The target is a BTB domain-containing protein from Panagrolaimus davidi.

Target sequence: MDISDVSLCVGGEEIKAHKLILYLHSPCLAAMIKQDDWETAGTTKIDIEGFAPLTVQKALEFMYTESIAQVDELQVDQMMELSRFATMFSISDLKDFVNNQIINAVNTATACQLANLSMEYNEDAIHTTALEFITKNLQAIKLDESFEKLSGENAKAILRML

Starting minibinder: GDEDEEDEEFSRRAEEREQLEIILDLPDFDILEHLSPKVLQILYKFLRREIKRSSSFTKKEAERFERLLEKLVKNYPTAETRRLLRKFRRIRR

The predicted pose of the binder on its target:
């Protein structure tokens, strides 16, 4: 039986984990644990703000298993939030895993939302990939219902690439 | 190109060194008695990676590293963990 020694508090949920796993994957989380005094009996609690519980659960799954089951079923915004989590907490292997999944799965249904979110999150590689996909597939993209959601800033950027 | 990748690699290795120091400073390694084989496998992979630079360990680090390996073998007795402990002992001697 595993005994957890840390709780990640996310949006009113408590997600139990092991300090050792966090230490192995995240210098940022390791530093937060060190600040919370090791004398906290049995369970240290760390507040994770700005992320959905699902995002934290998938990040932990990656830290424990080096993969995420059914990652291709995650929505674009969930994938981008997971990438943002990996960046904020310096989990470089998760960042590489997630960004590769996003880049390899760009399609006519996802490209416009990816362009918007990657611009917002300053994910330059994803943003470039999304814009290149849109310009190369513009006829199909403009017929897809997601095209209406493309931001004006990204539309202007695409026009400059033509 | 290579220069940017080399800088990122150096930064990652520095973070990994700090992670090892944190783990080796844990007050004792009895927590391993309460971890599943899956979690212990993750620790094994980390230690297998770190042993490659064991020549740079201080005496204290080497003693703590060996003690951690002994606890790993005790709680996760596989051919792989036993081999890793034997390898480290040969390198140390």
């Amino acid at each position: 039986m595993d005994i957890s020694d840390v709780s990640l508090c996310v949006g009113g949920e408590e997600i139990k984990a092991h300090k050792l796993i966090l230490y192995l994957h995240s210098p940022c989380l390791a530093a937060m644990i060190k600040q919370d005094d090791w004398e906290t009996a049995g369970t240290t609690k760390i507040d994770i703000e700005g992320f959905a519980p699902l995002t934290v659960q998938k990040a932990l799954e990656f830290m424990y298993t080096e993969s995420i089951a059914q990652v291709d079923e995650l929505q674009v915004d969930q994938m981008m939030e997971l990438s943002r989590f990996a960046t904020m907490f310096s989990i470089s292997d998760l960042k590489d895993f997630v960004n590769n999944q996003i880049i390899n799965a760009v399609n006519t249904a996802t490209a416009c939302q990816l362009a918007n979110l990657s611009m917002e999150y300053n994910e330059d590689a994803i943003h470039t990939t999304a814009l290149e996909f849109i310009t190369k597939n513009l006829q199909a993209i403009k017929l897809d219902e997601s095209f209406e959601k493309l931001s004006g800033e990204n539309a202007k950027a695409i026009l400059r690439m033509l | 190109g290579d220069e940017d990748e080399e800088d990122e690699e150096f930064s990652r290795r520095a973070e990994e060194r700090e992670q090892l120091e944190i783990i080796l400073d844990l007050p004792d390694f009895d927590i391993l008695e309460h971890l599943s084989p899956k979690v212990l496998q993750i620790l094994y992979k980390f230690l297998r990676r770190e042993i490659k630079r064991s020549s740079s360990f201080t005496k204290k680090e080497a003693e703590r590293f060996e003690r951690l390996l002994e606890k790993l073998v005790k709680n996760y007795p596989t051919a792989e963990t036993r081999r890793l402990l034997r390898k480290f002992r040969r390198i140390r001697r």

Every structure, gain, loss and neutral result here is a computational estimate, not a measurement.

## Trial 1

What do S11R and Q19N, both in helix 1, do to the starting binder?

Prediction: They are tolerated, and the starting design remains the incumbent, or best so far. Position 11 makes no lasting contact. The shorter N19 keeps a hydrogen bond to the backbone of target Y23 but loses the one to target L24, while binder I31 gains contact with target L20.

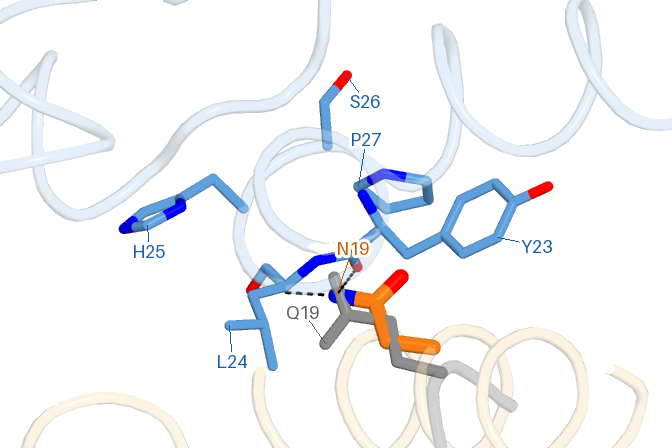
Q19N beside target Y23 to P27, with the old side chain gray, the new orange and the target blue. These views use one predicted model apiece and draw its polar contacts as dashes; the text counts only contacts that most of the models share.

## Trial 2

How does the binder fare with R12F, L43M and F46Y?

Prediction: Computed binding goes down, and no reliable pose emerges. In helix 2, binder F46 rests on target L24, and L43 grazes target L20 and L24. Disturbing this hydrophobic patch may be costly, but no mutation can be singled out.

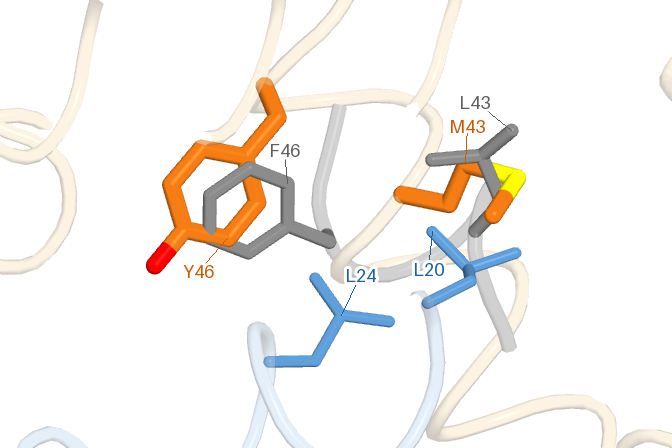
L43M and F46Y beside target L20 and L24.

## Trial 3

What follows from I23M, K38V and V39A?

Prediction: The set is damaging, leaving the binder's placement uncertain. In the incumbent, I23 contacts target L20, Y23 and L24, K38 meets target T65, and V39 meets target I21 and Y64. Reshaping all three probably loosens both helices.

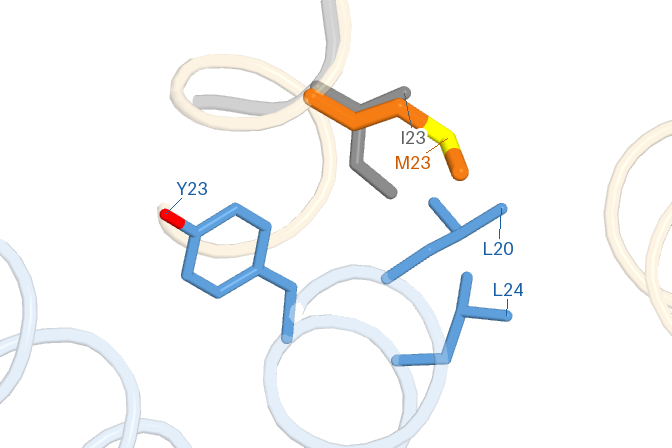
I23M overlaid on the earlier pose, with target L20, Y23 and L24.

## Trial 4

Do E15Q, I42A and R49K help or hurt?

Prediction: They are advantageous, giving a new incumbent. The binder shifts, and its small A42 settles against target Y64, whereas isoleucine only grazes target L24, H25 and M63. Unlike the arginine, binder K49 forms salt bridges with target E66 and D93, and Q15 brushes target S92. Closer fit and charge pairing may both contribute.

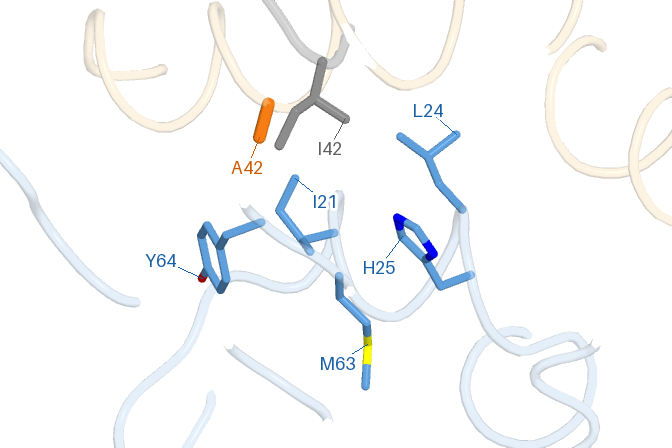
I42A among target I21, L24, H25, M63 and Y64.

## Trial 5

What does E50V do by itself in helix 2?

Prediction: It brings a large predicted gain and is carried forward. Binder E50 lies near target D93, another negative charge. Valine makes no lasting contact, so relief of repulsion is the likely reason. Binder A42 also gains packing with target I21, and Q15 with target S92.

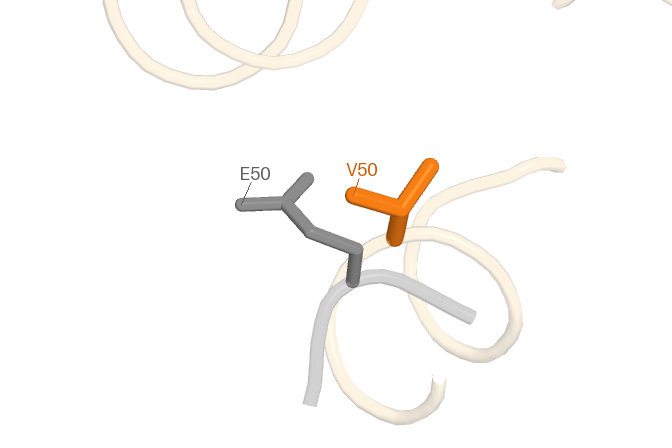
E50V, with no target residue near enough to draw.

## Trial 6

Does S11R alone change anything?

Prediction: Computed binding holds level, and the mutation is not kept. Neither serine nor arginine engages the target steadily.

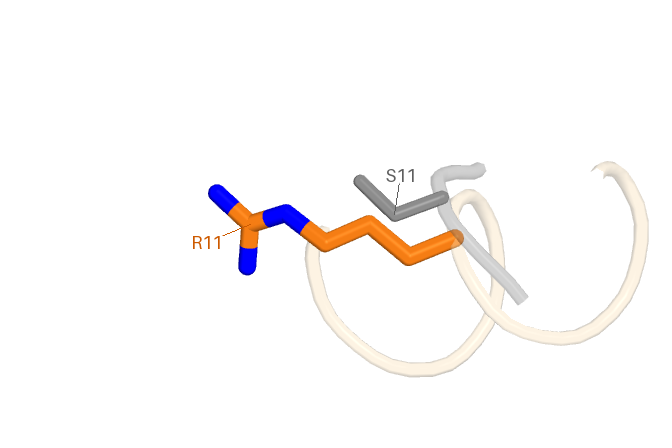
S11R, with no target residue in range.

## Trial 7

What if S11R is paired with the loop mutation S56K?

Prediction: The pair is tolerated, and the incumbent stays. Neither added positive charge finds a steady partner on the target.

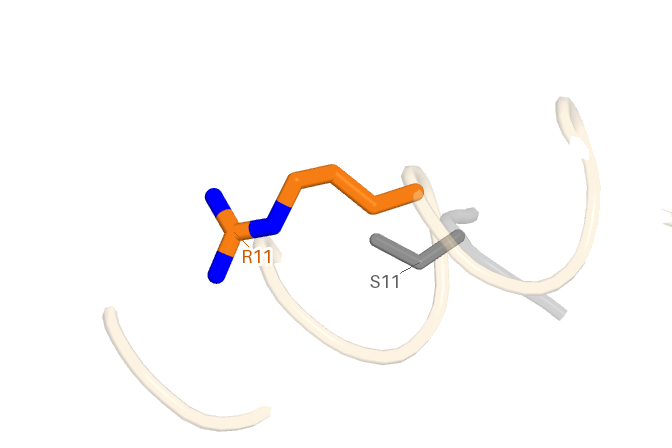
S11R, without any nearby target residue.

## Trial 8

How do Q19L, K38R, K45D and F46Y fare together?

Prediction: The variant is far inferior by the score. Binder position 19 loses its hydrogen bond to target D93, position 45 leaves target T65, and the pose shifts. These losses apparently outweigh a new salt bridge from R38 to target D2 and a hydrogen bond from Y46 to the backbone of target L24.

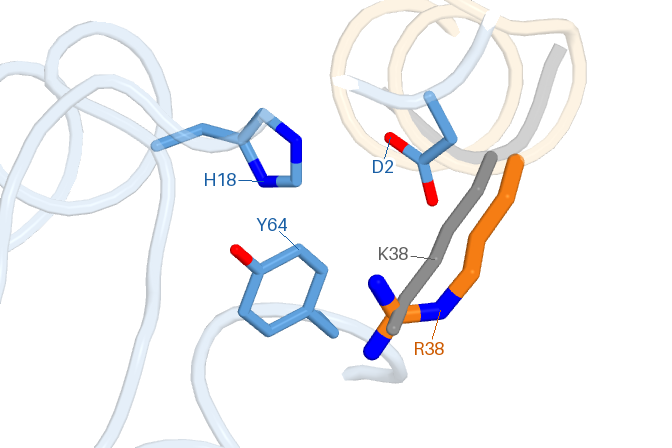
K38R beside target D2, H18 and Y64.

## Trial 9

What is the effect of L32A with K49F?

Prediction: Computed binding falls steeply, with no dependable pose. In the incumbent, loop residue L32 lies against target W38, and K49 pairs with target E66 and D93. Alanine offers less surface and phenylalanine no charge, so either could be responsible.

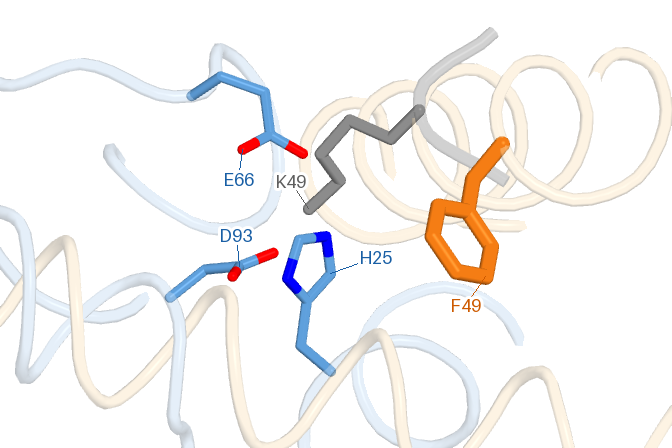
K49F overlaid on the earlier pose, with target H25, E66 and D93.

## Trial 10

Does the charge reversal K38E matter?

Prediction: It is tolerated but not adopted. Both side chains lean on target Y64, suggesting that this contact depends on their carbon stems more than their charges.

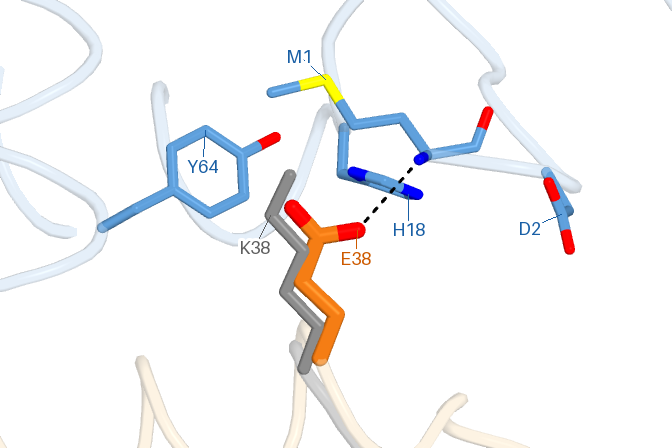
K38E beside target M1, D2, H18 and Y64.

## Trial 11

What happens with E18R, Q19M and F46L?

Prediction: The variant is predicted to bind far worse. Binder R18 trades packing on target P27 for a hydrogen bond to target S92, M19 loses the hydrogen bond to target D93, and the smaller L46 keeps target L24 but loses H25. Binder R53's salt bridge to target D93 also disappears, so a weaker hold on that aspartate may contribute.

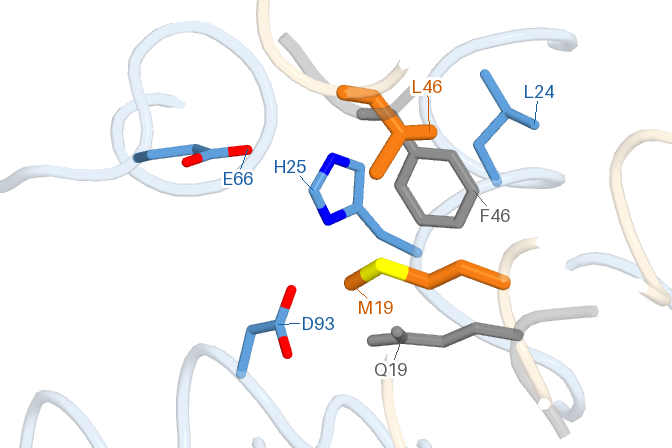
F46L and Q19M with target L24, H25, E66 and D93.

## Trial 12

Where do L26Q, K38E and R53D lead?

Prediction: They give a predicted loss and a shifted pose. Binder L26 lies against target L20 and Y23, whereas polar glutamine only skims target Y23 and K34. R53D removes a salt bridge to target D93. Since K38E alone is tolerated, the other two are likelier causes.

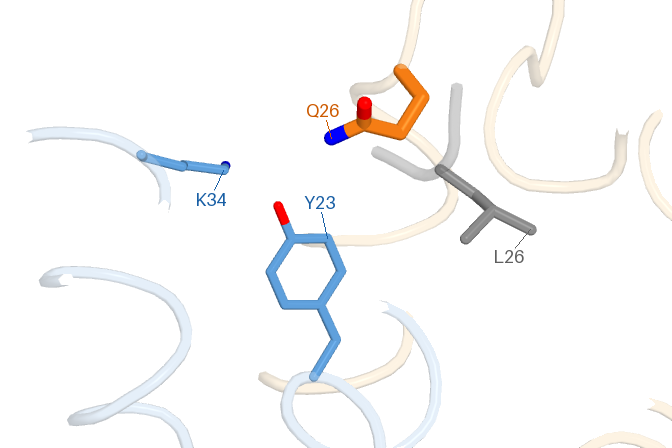
L26Q with target Y23 and K34, the old binder overlaid on the new pose.

## Trial 13

What comes of G1S, D2I, E16Y and H34N?

Prediction: Computed binding goes up, and all four enter the incumbent. Only Y16 engages the target, packing against and hydrogen bonding to target D93. A hydrogen bond donor plausibly suits this acidic site better than glutamate, though the mutation is not tested alone. Binder Q15 also gains a hydrogen bond to target S92, and Q19 to the backbone of target L24.

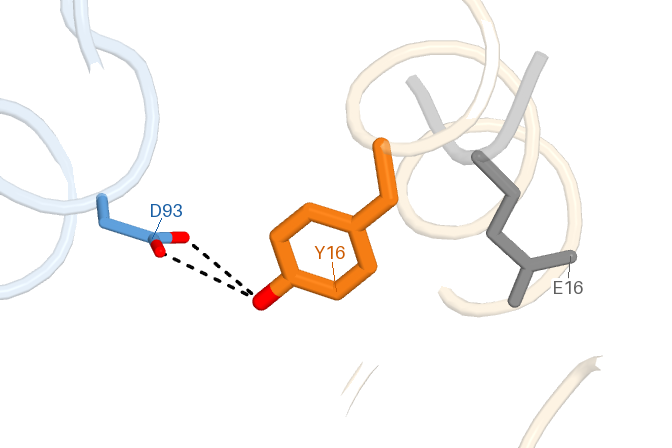
E16Y with target D93, the old binder overlaid on the new pose.

## Trial 14

How does the incumbent respond to Q19N and K45R?

Prediction: The variant is superior by the score and replaces it. Binder N19 preserves glutamine's contacts with target L24. At binder position 45, arginine moves the backbone hydrogen bond from target T65 to Y64 and lies along both T65 and E66. That broader contact may explain the gain, but the mutations are not separated.

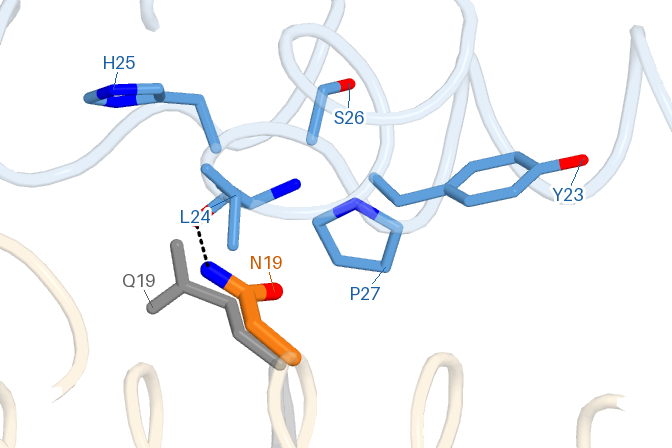
Q19N beside target Y23 to P27.

## Trial 15

What do V39A and K49F do in helix 2?

Prediction: They are damaging. The smaller binder A39 retains target H18 and I21 but loses L20, while F49 forfeits both salt bridges. Binder Y16 also leaves target D93, and a new salt bridge from R45 to target E66 apparently cannot compensate.

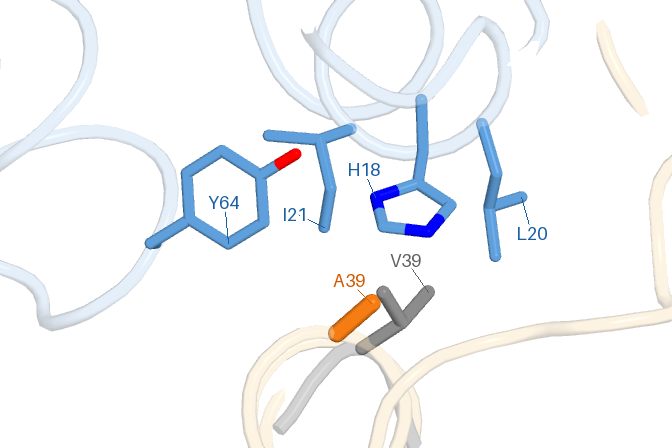
V39A among target H18, L20, I21 and Y64.

## Trial 16

What results from R12K, N19A, F46V and K49R?

Prediction: The predicted loss is large. Despite unchanged charges, binder position 12 loses its salt bridge to target D96, and position 49 keeps target E66 but loses D93. Binder A19 lacks the amide that bonds to the backbone of target L24, though V46 still touches that leucine. Side-chain geometry seems to matter alongside charge.

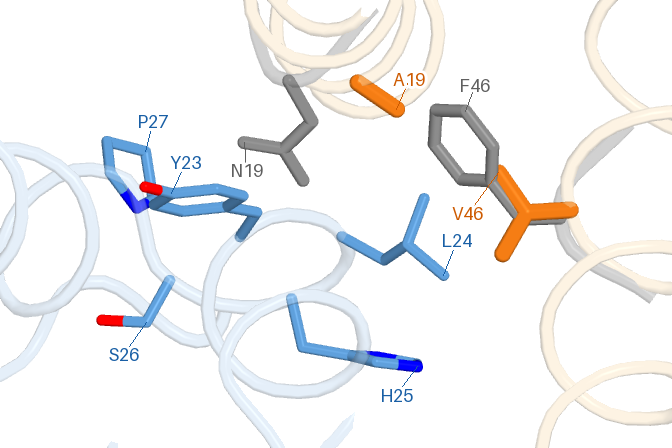
N19A and F46V beside target Y23 to P27.

## Trial 17

How do R12E, I31F, L43R and R45K compare with the incumbent?

Prediction: They are strongly damaging, and the variant cannot be placed reliably. R12E puts an acid where arginine pairs with target D96, and L43R puts a charge where leucine covers target L20 and L24. I31F enlarges a side chain facing target L20 and Y23, while R45K alters the one bonded to target Y64. Any could contribute.

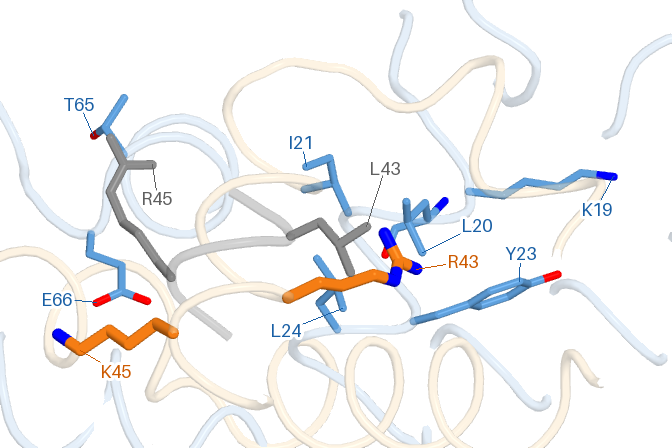
L43R and R45K overlaid on the earlier pose, near target L20, L24, T65 and E66.

## What this target wants

The best design comes from trial 14, combines the mutations of trials 4, 5, 13 and 14, and is predicted to bind far better than the start.

Final sequence: SIEDEEDEEFSRRAQYRENLEIILDLPDFDILENLSPKVLQALYRFLRKVIKRSSSFTKKEAERFERLLEKLVKNYPTAETRRLLRKFRRIRR

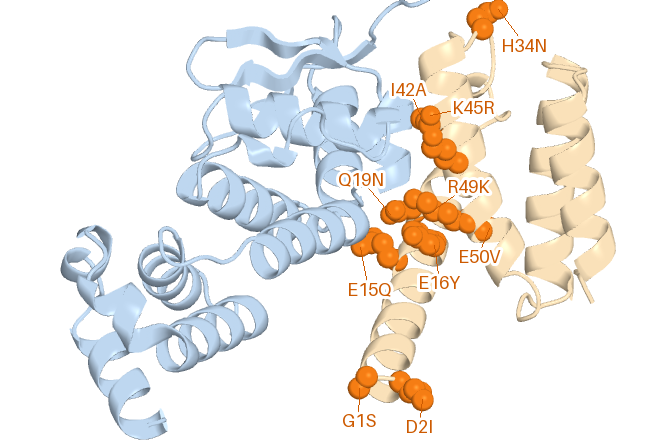
The final complex, with the target pale blue, the binder pale orange and side chains changed from the start as orange spheres.

The predictions favor hydrophobic cover for target L20, I21, Y23 and L24, supplied by binder I22, I23, L26, I31, L35, V39, L43 and F46, with a small A42 against target Y64. Around this core they favor hydrogen bonds from binder Q15, Y16, N19 and R45 to target S92, D93 and the backbones of L24 and Y64, respectively.

They also favor positive partners for the target's acids: binder R12 for target D96, and K49 for target E66 and D93. The clearest single lesson is to avoid glutamate at binder position 50, near target D93. Shrinking core residues, making them polar or replacing K49 also looks unfavorable, though that evidence comes from combined mutations. Binder positions 11, 38 and 56 tolerate the charge changes tried.